# Antibody variants against a Rhizobium DUF982 protein

The target was a DUF982 domain-containing protein from Rhizobium: MFSTGDWTFGLEIWLPGIPNPIDIRGTDEASALLAEKWPVTFGSAFERALSTCAAVLDGTMPPDSAKRALIDAAEAVGIPWMDRVYHVPSRSDVAARSSSINYSH

The starting antibody Fv, numbered sequentially along each chain, was: VH: QVQLVQSGAEVKKPGASVKVSCKAFGYTFTDNGMHWVRQAPGQGLEWVGWIGIERGRTNYAQKFQGRVTMTRDTSISTAYMELSRLRSDDTAVYYCARGDKSDTYADIWGQGTMVTVSS VL: DIQMTQSPSSVSASVGDRVTIACRASESVFNLLNWYQQRPGKAPQLLIYAASKLGSGVPSRFSGSGSGTDFTLTINSLQPEDFATYYCQQGLFLPLTFGGGTKLEIK

Backbone model:
């Protein structure tokens, strides 16, 4: 049984017609983005992204699988993306939260 | 060689049904969706519908809703389009066309299947 | 449904000419606009995808441009094999819709 929580590193996505990137930190947000704002609502890559998100939320796949599937769906339609690297709080870090940002392609 | 091979030409009477097959070669059939597009003699291209091969989900143009059924058999890498209650204005060449990874365009087309509906 | 309007419906041109074909969408399709070439008696073939990207094996004399609602296919230095009908197609919304076609004929 896999975690259903946030991804290790976040993702920034530039949807068509929206000038600012959308910051996606976990599978719940990815699922909502696909269902509500994705520019196409059909096709094999889109369907794989939705089904992978569902499997992650059901605990049958690791959370980073949904991140990969979302990236694949973005690349299939030419949507730009970047990793958003920040310090993810652990349970021992709860009282002293911190973050840093790093970009990669 | 990536290729789509369709079944042969059909002549039907009004009210009949036709089932066109489209066999895929040279790629993993379940990786891509399949579009169906028709072209009446001397006319342009008209989208009929799409089937997601892996899951079998379908979307049809509204004018065909209730008359068209798209299916596939992954064990023989074959997609099907069945059109029922045929009328003379269904006379056209019917193409299967493989969608890209997004299925927003078609990169490989079958040779076409002429369906003639006449009394 | 998104309506796609192509112009002109036909054009006569000579080998070596430069030809442009326009396609207009009734609402924005961003860059999800594709072009197909259809030679007489043959299936359509992908020419341009994502407004400007060449399909596999497509000669560099073909180019596409535009975004949003207005798109152009350009053929530089026409060759005999380029005399065909050209269709644009939007890939954003179902039903997928095609322009009415532009028939390119030899002058």
């Amino acid at each position: 049984m896999f975690s259903t929580g946030d991804w290790t590193f976040g993702l920034e996505i530039w949807l068509p017609g929206i000038p600012n990137p959308i910051d996606i930190r976990g599978t719940d947000e990815a699922s909502a983005l696909l269902a509500e704002k994705w520019p196409v609502t059909f096709g094999s890559a889109f369907e794989r992204a939705l089904s992978t998100c569902a499997a992650v939320l059901d605990g049958t796949m690791p959370p980073d699988s949904a991140k990969r599937a979302l990236i694949d769906a973005a690349e299939a339609v030419g949507i730009p993306w970047m990793d958003r690297v920040y310090h993810v709080p652990s349970r021992s870090d709860v009282a002293a939260r911190s973050s840093s940002i790093n970009y990669s392609h | 060689q990536v290729q789509l091979v369709q079944s042969g030409a059909e002549v039907k009477k009004p009210g009949a049904s036709v089932k066109v097959s489209c066999k895929a070669f040279g790629y993993t059939f379940t990786d891509n969706g399949m579009h169906w597009v028709r072209q009446a003699p001397g006319q342009g291209l008209e989208w009929v519908g799409w089937i997601g091969i892996e899951r079998g989900r379908t979307n049809y143009a509204q004018k065909f809703q209730g008359r068209v059924t798209m299916t596939r058999d992954t064990s023989i890498s074959t997609a099907y389009m069945e059109l029922s209650r045929l009328r003379s204005d269904d006379t056209a060449v019917y193409y299967c066309a493989r969608g890209d990874k997004s299925d927003t365009y078609a990169d490989i087309w079958g040779q076409g299947t002429m369906v003639t509906v006449s009394s | 449904d998104i309506q796609m309007t192509q112009s002109p419906s036909s054009v006569s041109a000579s080998v070596g000419d430069r030809v442009t074909i326009a396609c207009r969408a009734s609402e924005s399709v961003f860059n999800l606009l594709n072009w197909y070439q259809q030679r007489p008696g043959k299936a359509p073939q992908l020419l341009i995808y994502a407004a400007s990207k060449l399909g596999s094996g497509v000669p560099s004399r073909f180019s596409g441009s535009g975004s949003g609602t207005d798109f152009t296919l350009t053929i530089n230095s026409l060759q005999p094999e380029d005399f065909a009908t050209y269709y644009c197609q939007q890939g954003l919304f179902l039903p997928l819709t095609f322009g009415g076609g532009t028939k390119l004929e030899i002058k």

All structures and binding effects described here were computed, not measured.

Round 1 set VH T104S against the starting design, the first template, and the predicted advantage went to the template. Thr104, in CDR-H3, had rested against the target's Phe42, whereas the serine variant could not be placed on the target with confidence. Serine keeps the hydroxyl but lacks a methyl group, which may have helped the fit against the aromatic ring.

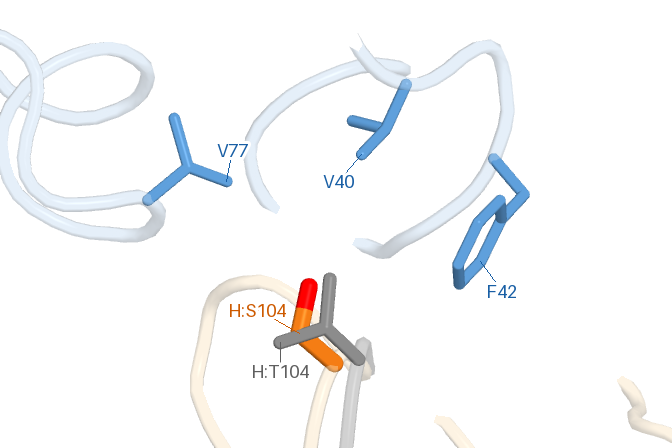
VH T104S, with the old side chain in gray, the new one in orange and target residues Val40, Phe42 and Val77 in blue. In every panel, a dashed line is a polar contact in that particular model; a bond that most other predictions lack is treated as absent in the text.

In round 2, VL G91L was predicted to weaken binding. Gly91, in CDR-L3, only grazed the target's Val40 and Phe42, and the leucine version gave no reliable complex. There may have been no room for a side chain, or the loop may have needed glycine's flexibility.

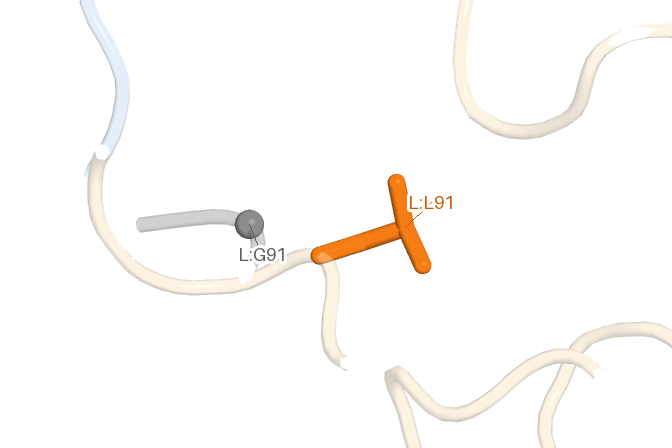
VL G91L, with no target residue near enough to be drawn.

Round 3 tried VH T104V, which was expected to bind more loosely than the template. Threonine's contact with target Phe42 gave way to an uncertain binding mode. Valine has nearly the same shape but no hydroxyl, suggesting that shape alone was not enough here.

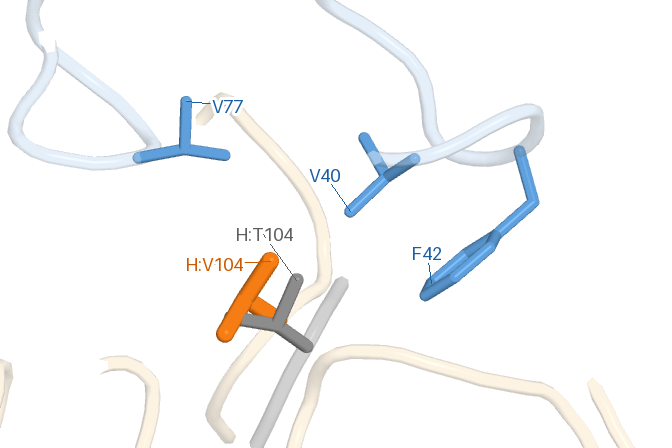
VH T104V beside target residues Val40, Phe42 and Val77.

The computed effect of VH S102Y in round 4 was unfavorable. Ser102, in CDR-H3, sat against the target's Ala76 and hydrogen-bonded to its backbone. No convincing arrangement emerged with tyrosine, whose ring was probably too bulky for such a close approach to a helix.

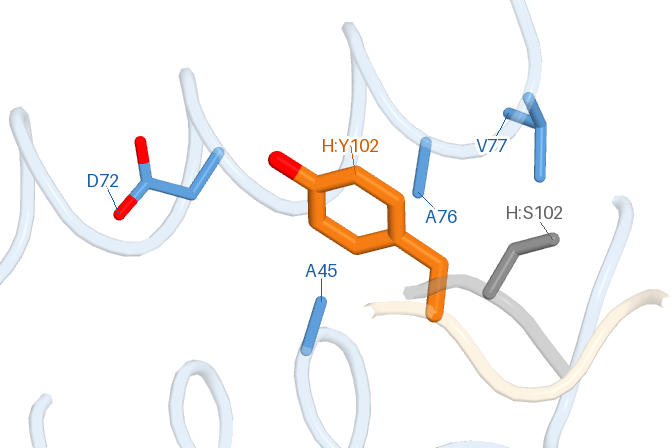
VH S102Y with target residues Ala45, Asp72, Ala76 and Val77.

Round 5 compared VH T104N with the template, and the prediction favored the template. Asparagine put a polar amide where threonine had met target Phe42, and the complex became uncertain. Polarity without threonine's compact, branched shape seemed a poor substitute.

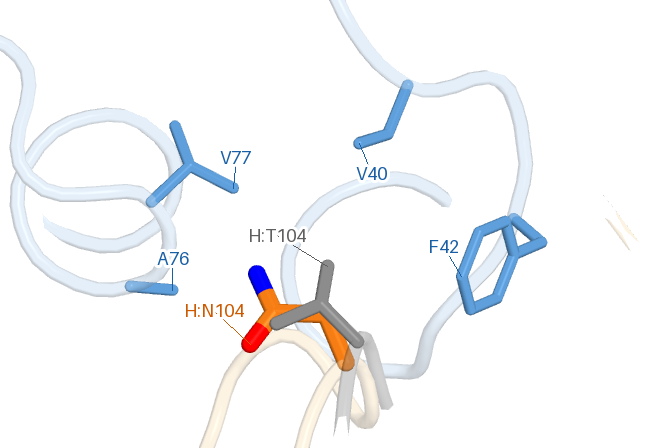
VH T104N with target residues Val40, Phe42, Ala76 and Val77.

In round 6, VL F30K weakened modelled binding. Phe30, in CDR-L1, had lain against the target's Pro16, a common pairing of rings. The lysine variant had no dependable placement, perhaps because a flexible, charged chain could not replace that flat nonpolar face.

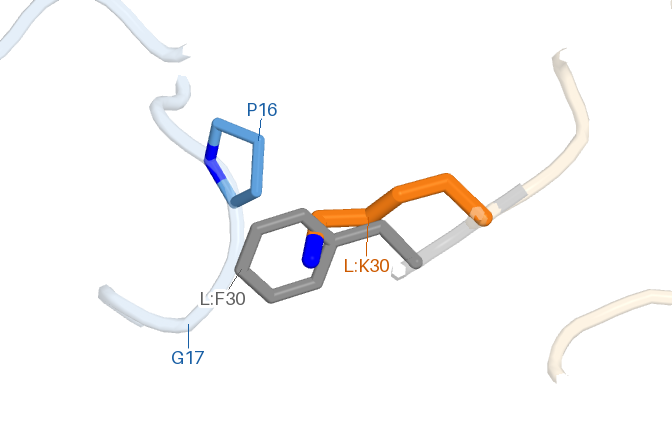
VL F30K near target residues Pro16 and Gly17.

Round 7's mutation, VH T104W, gave a predicted looser binder. Where threonine had touched target Phe42, no contacts could be trusted for the much larger tryptophan. Together with the serine, valine and asparagine results, this suggested a need for threonine's particular combination of size, branching and hydroxyl.

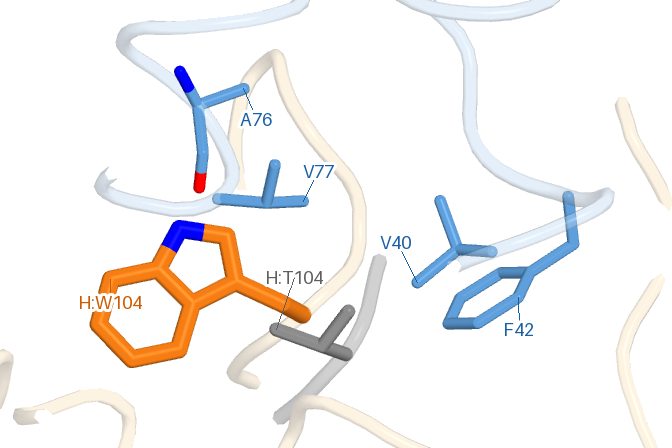
VH T104W alongside target residues Val40, Phe42, Ala76 and Val77.

VL L94F, in round 8, was computed to be unfavorable for binding. Leu94, in CDR-L3, leaned on the target's Phe42, but the variant's position on the target was unresolved. Two aromatic rings can pair well, yet here the larger, stiffer side chain may have fitted less easily.

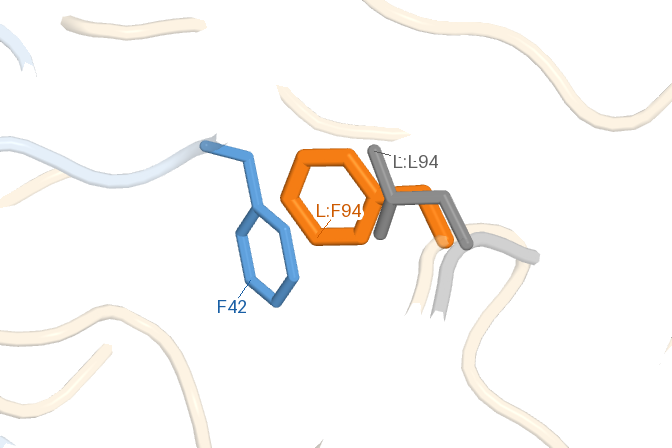
VL L94F, laid onto the template's pose, with target residue Phe42.

Round 9 matched VL L96I against the template, which kept the predicted advantage. Leu96, in CDR-L3, made only glancing contact with target Phe42, yet moving one methyl branch left no reliable complex. So light a contact does not explain the result.

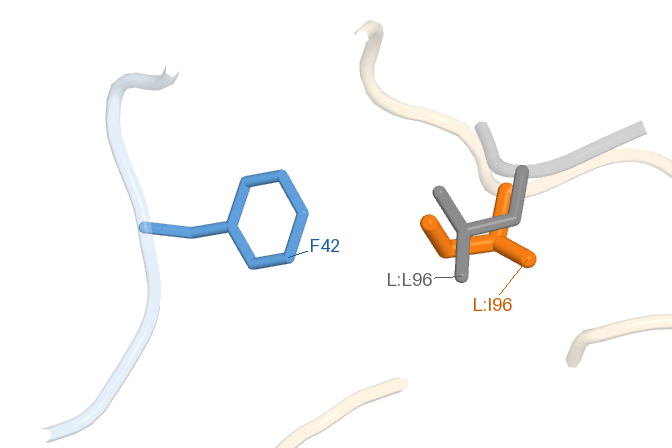
VL L96I beside target residue Phe42.

In round 10, VH R55Y was predicted to improve binding greatly. Arg55, in CDR-H2, had offered a hydrogen bond to the target's Ser51. Tyrosine kept a bond to that residue and also settled against Glu47, Arg48 and Ser51 along the target helix. The broader packing probably helped, as may the removal of a positive charge near Arg48. This variant became the template.

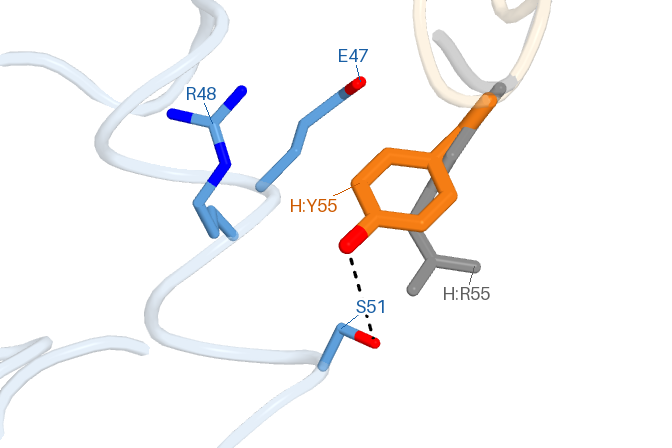
VH R55Y with target residues Glu47, Arg48 and Ser51.

Round 11 introduced VL L96P, expected to bind far more loosely than the new template. Leucine had just brushed target Phe42, and the proline variant could not be positioned reliably. Proline restricts the backbone and here followed VL Pro95, so it may have distorted a loop that leucine supported.

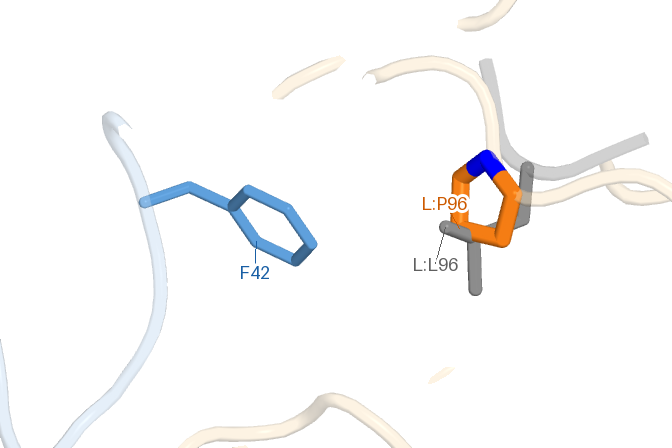
VL L96P near target residue Phe42.

The predicted effect of VL F93T in round 12 was favorable. Both the old and new residues at this CDR-L3 position only skimmed target Phe42, so the contacts do not explain the gain. The mutation joined VH R55Y in the template.

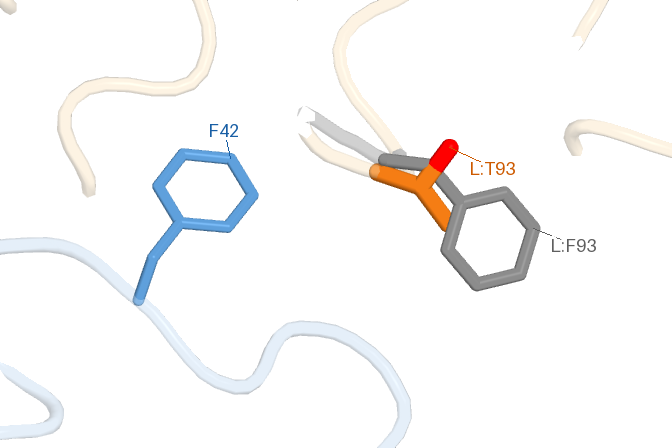
VL F93T with target residue Phe42.

Round 13 weighed VL L96K against the template, with a large predicted advantage to the template. Leucine's faint contact with target Phe42 gave way to an ill-defined complex. A charge could be costly in nonpolar surroundings. Since isoleucine and proline had also lost, leucine's exact shape may have supported CDR-L3 or its junction with VH.

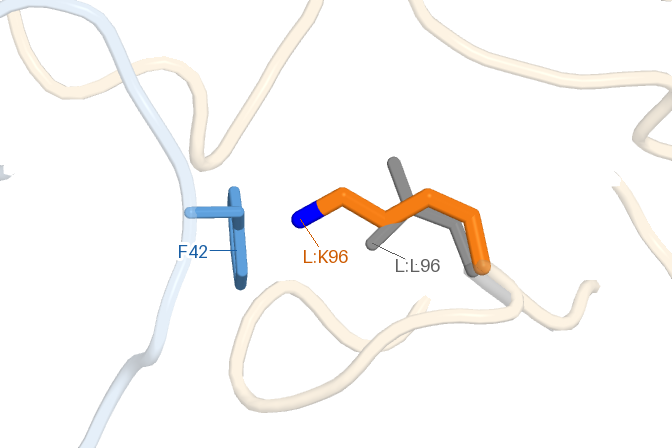
VL L96K alongside target residue Phe42.

In round 14, VH Y55V weakened predicted binding. In this template, Tyr55 lay against the target's Glu47 and Ser51 and hydrogen-bonded to the latter, while valine made no consistent target contact. Being hydrophobic was apparently not enough without the length to reach the helix.

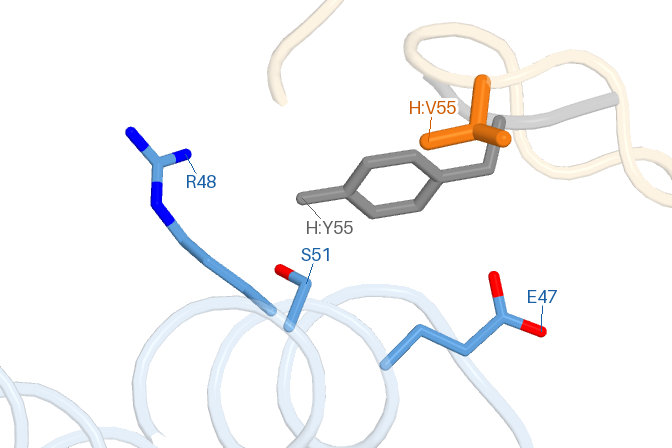
VH Y55V with target residues Glu47, Arg48 and Ser51.

Round 15 tested VH D103N, modelled as a far looser binder than the template. Asp103, in CDR-H3, nestled against the target's Gly43 and hydrogen-bonded to both the backbone and side chain of Ser44. With asparagine, no credible binding mode appeared. Exposed backbone NH groups at the start of a helix suit a negatively charged acceptor, which could explain why a neutral amide of similar size fell so short.

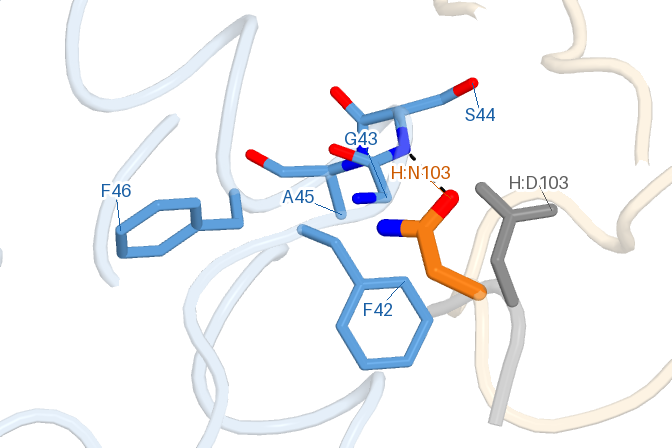
VH D103N with target residues Phe42, Gly43, Ser44, Ala45 and Phe46.

VH G52N, in round 16, was computed to be favorable for binding. Gly52, in CDR-H2, had scarcely reached the target's Glu47, whereas asparagine hydrogen-bonded to it. Elsewhere, VH Asp31 gained a salt bridge to target Arg48, and VH Tyr55 lost its hydrogen bond to target Ser51. The new polar contacts seemingly outweighed that loss, and the mutation was carried into the template.

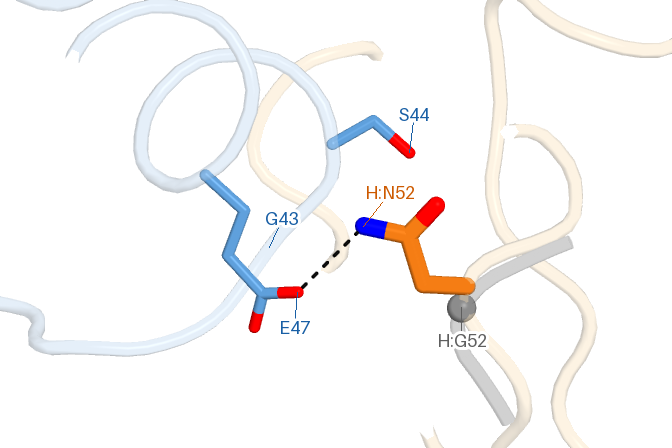
VH G52N with target residues Gly43, Ser44 and Glu47.

Round 17 set VH N52S against that template, and the prediction favored the template. Serine still hydrogen-bonded to target Glu47, and VH Thr104 picked up contact with target Phe42. However, the target's Arg48 lost both its hydrogen bond to the VH Thr30 backbone and its salt bridge to VH Asp31. Asparagine may therefore have helped align neighboring CDR-H1, beyond making its own bond.

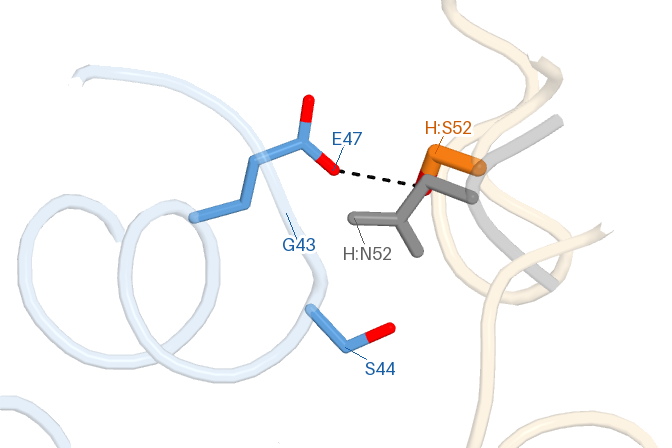
VH N52S beside target residues Gly43, Ser44 and Glu47.

The top-ranked design combined VH G52N/R55Y with VL F93T. It had a confidently modelled interface and was predicted to bind far better than the start.

Its sequence was: VH: QVQLVQSGAEVKKPGASVKVSCKAFGYTFTDNGMHWVRQAPGQGLEWVGWINIEYGRTNYAQKFQGRVTMTRDTSISTAYMELSRLRSDDTAVYYCARGDKSDTYADIWGQGTMVTVSS VL: DIQMTQSPSSVSASVGDRVTIACRASESVFNLLNWYQQRPGKAPQLLIYAASKLGSGVPSRFSGSGSGTDFTLTINSLQPEDFATYYCQQGLTLPLTFGGGTKLEIK

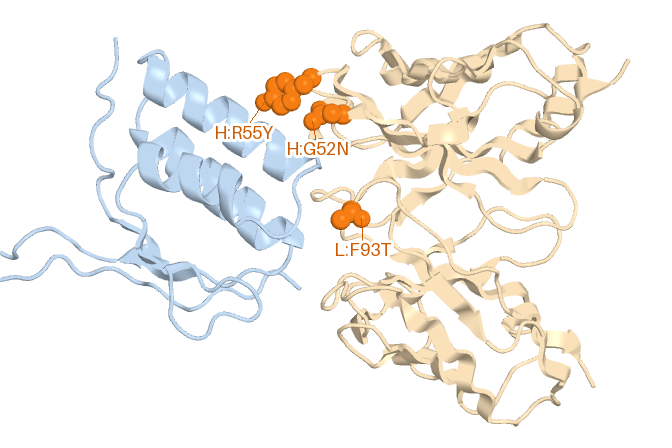
The whole final complex, with the target in pale blue, the antibody in pale orange and side chains that differ from the start as orange spheres.

Overall, the predictions favored a binder that covered the target's helix from Ser44 to Ser51 and the loop just before it. Along the helix, they preferred a long aromatic side chain at VH 55 and asparagine over glycine or serine at VH 52. Complementary charges surrounded these positions, with VH Arg57 meeting target Glu47 and VH Asp31 and Glu54 meeting target Arg48, although those antibody residues were never varied. At the start of the helix, the carboxylate of VH Asp103 was strongly preferred to an amide.

Around the target's Val40, Phe42 and Ala76, the predictions favored small or medium side chains of particular shapes: serine at VH 102, threonine at VH 104 and VL 93, glycine at VL 91, and leucine at VL 94 and 96. Phenylalanine was preferred to lysine at VL 30, though its contact with target Pro16 did not feature in the final interface. The changes to avoid, by these predictions, were extra bulk in either CDR3, proline or lysine at VL 96, and even conservative replacements for VH Asp103, VH Thr104 and VL Leu96.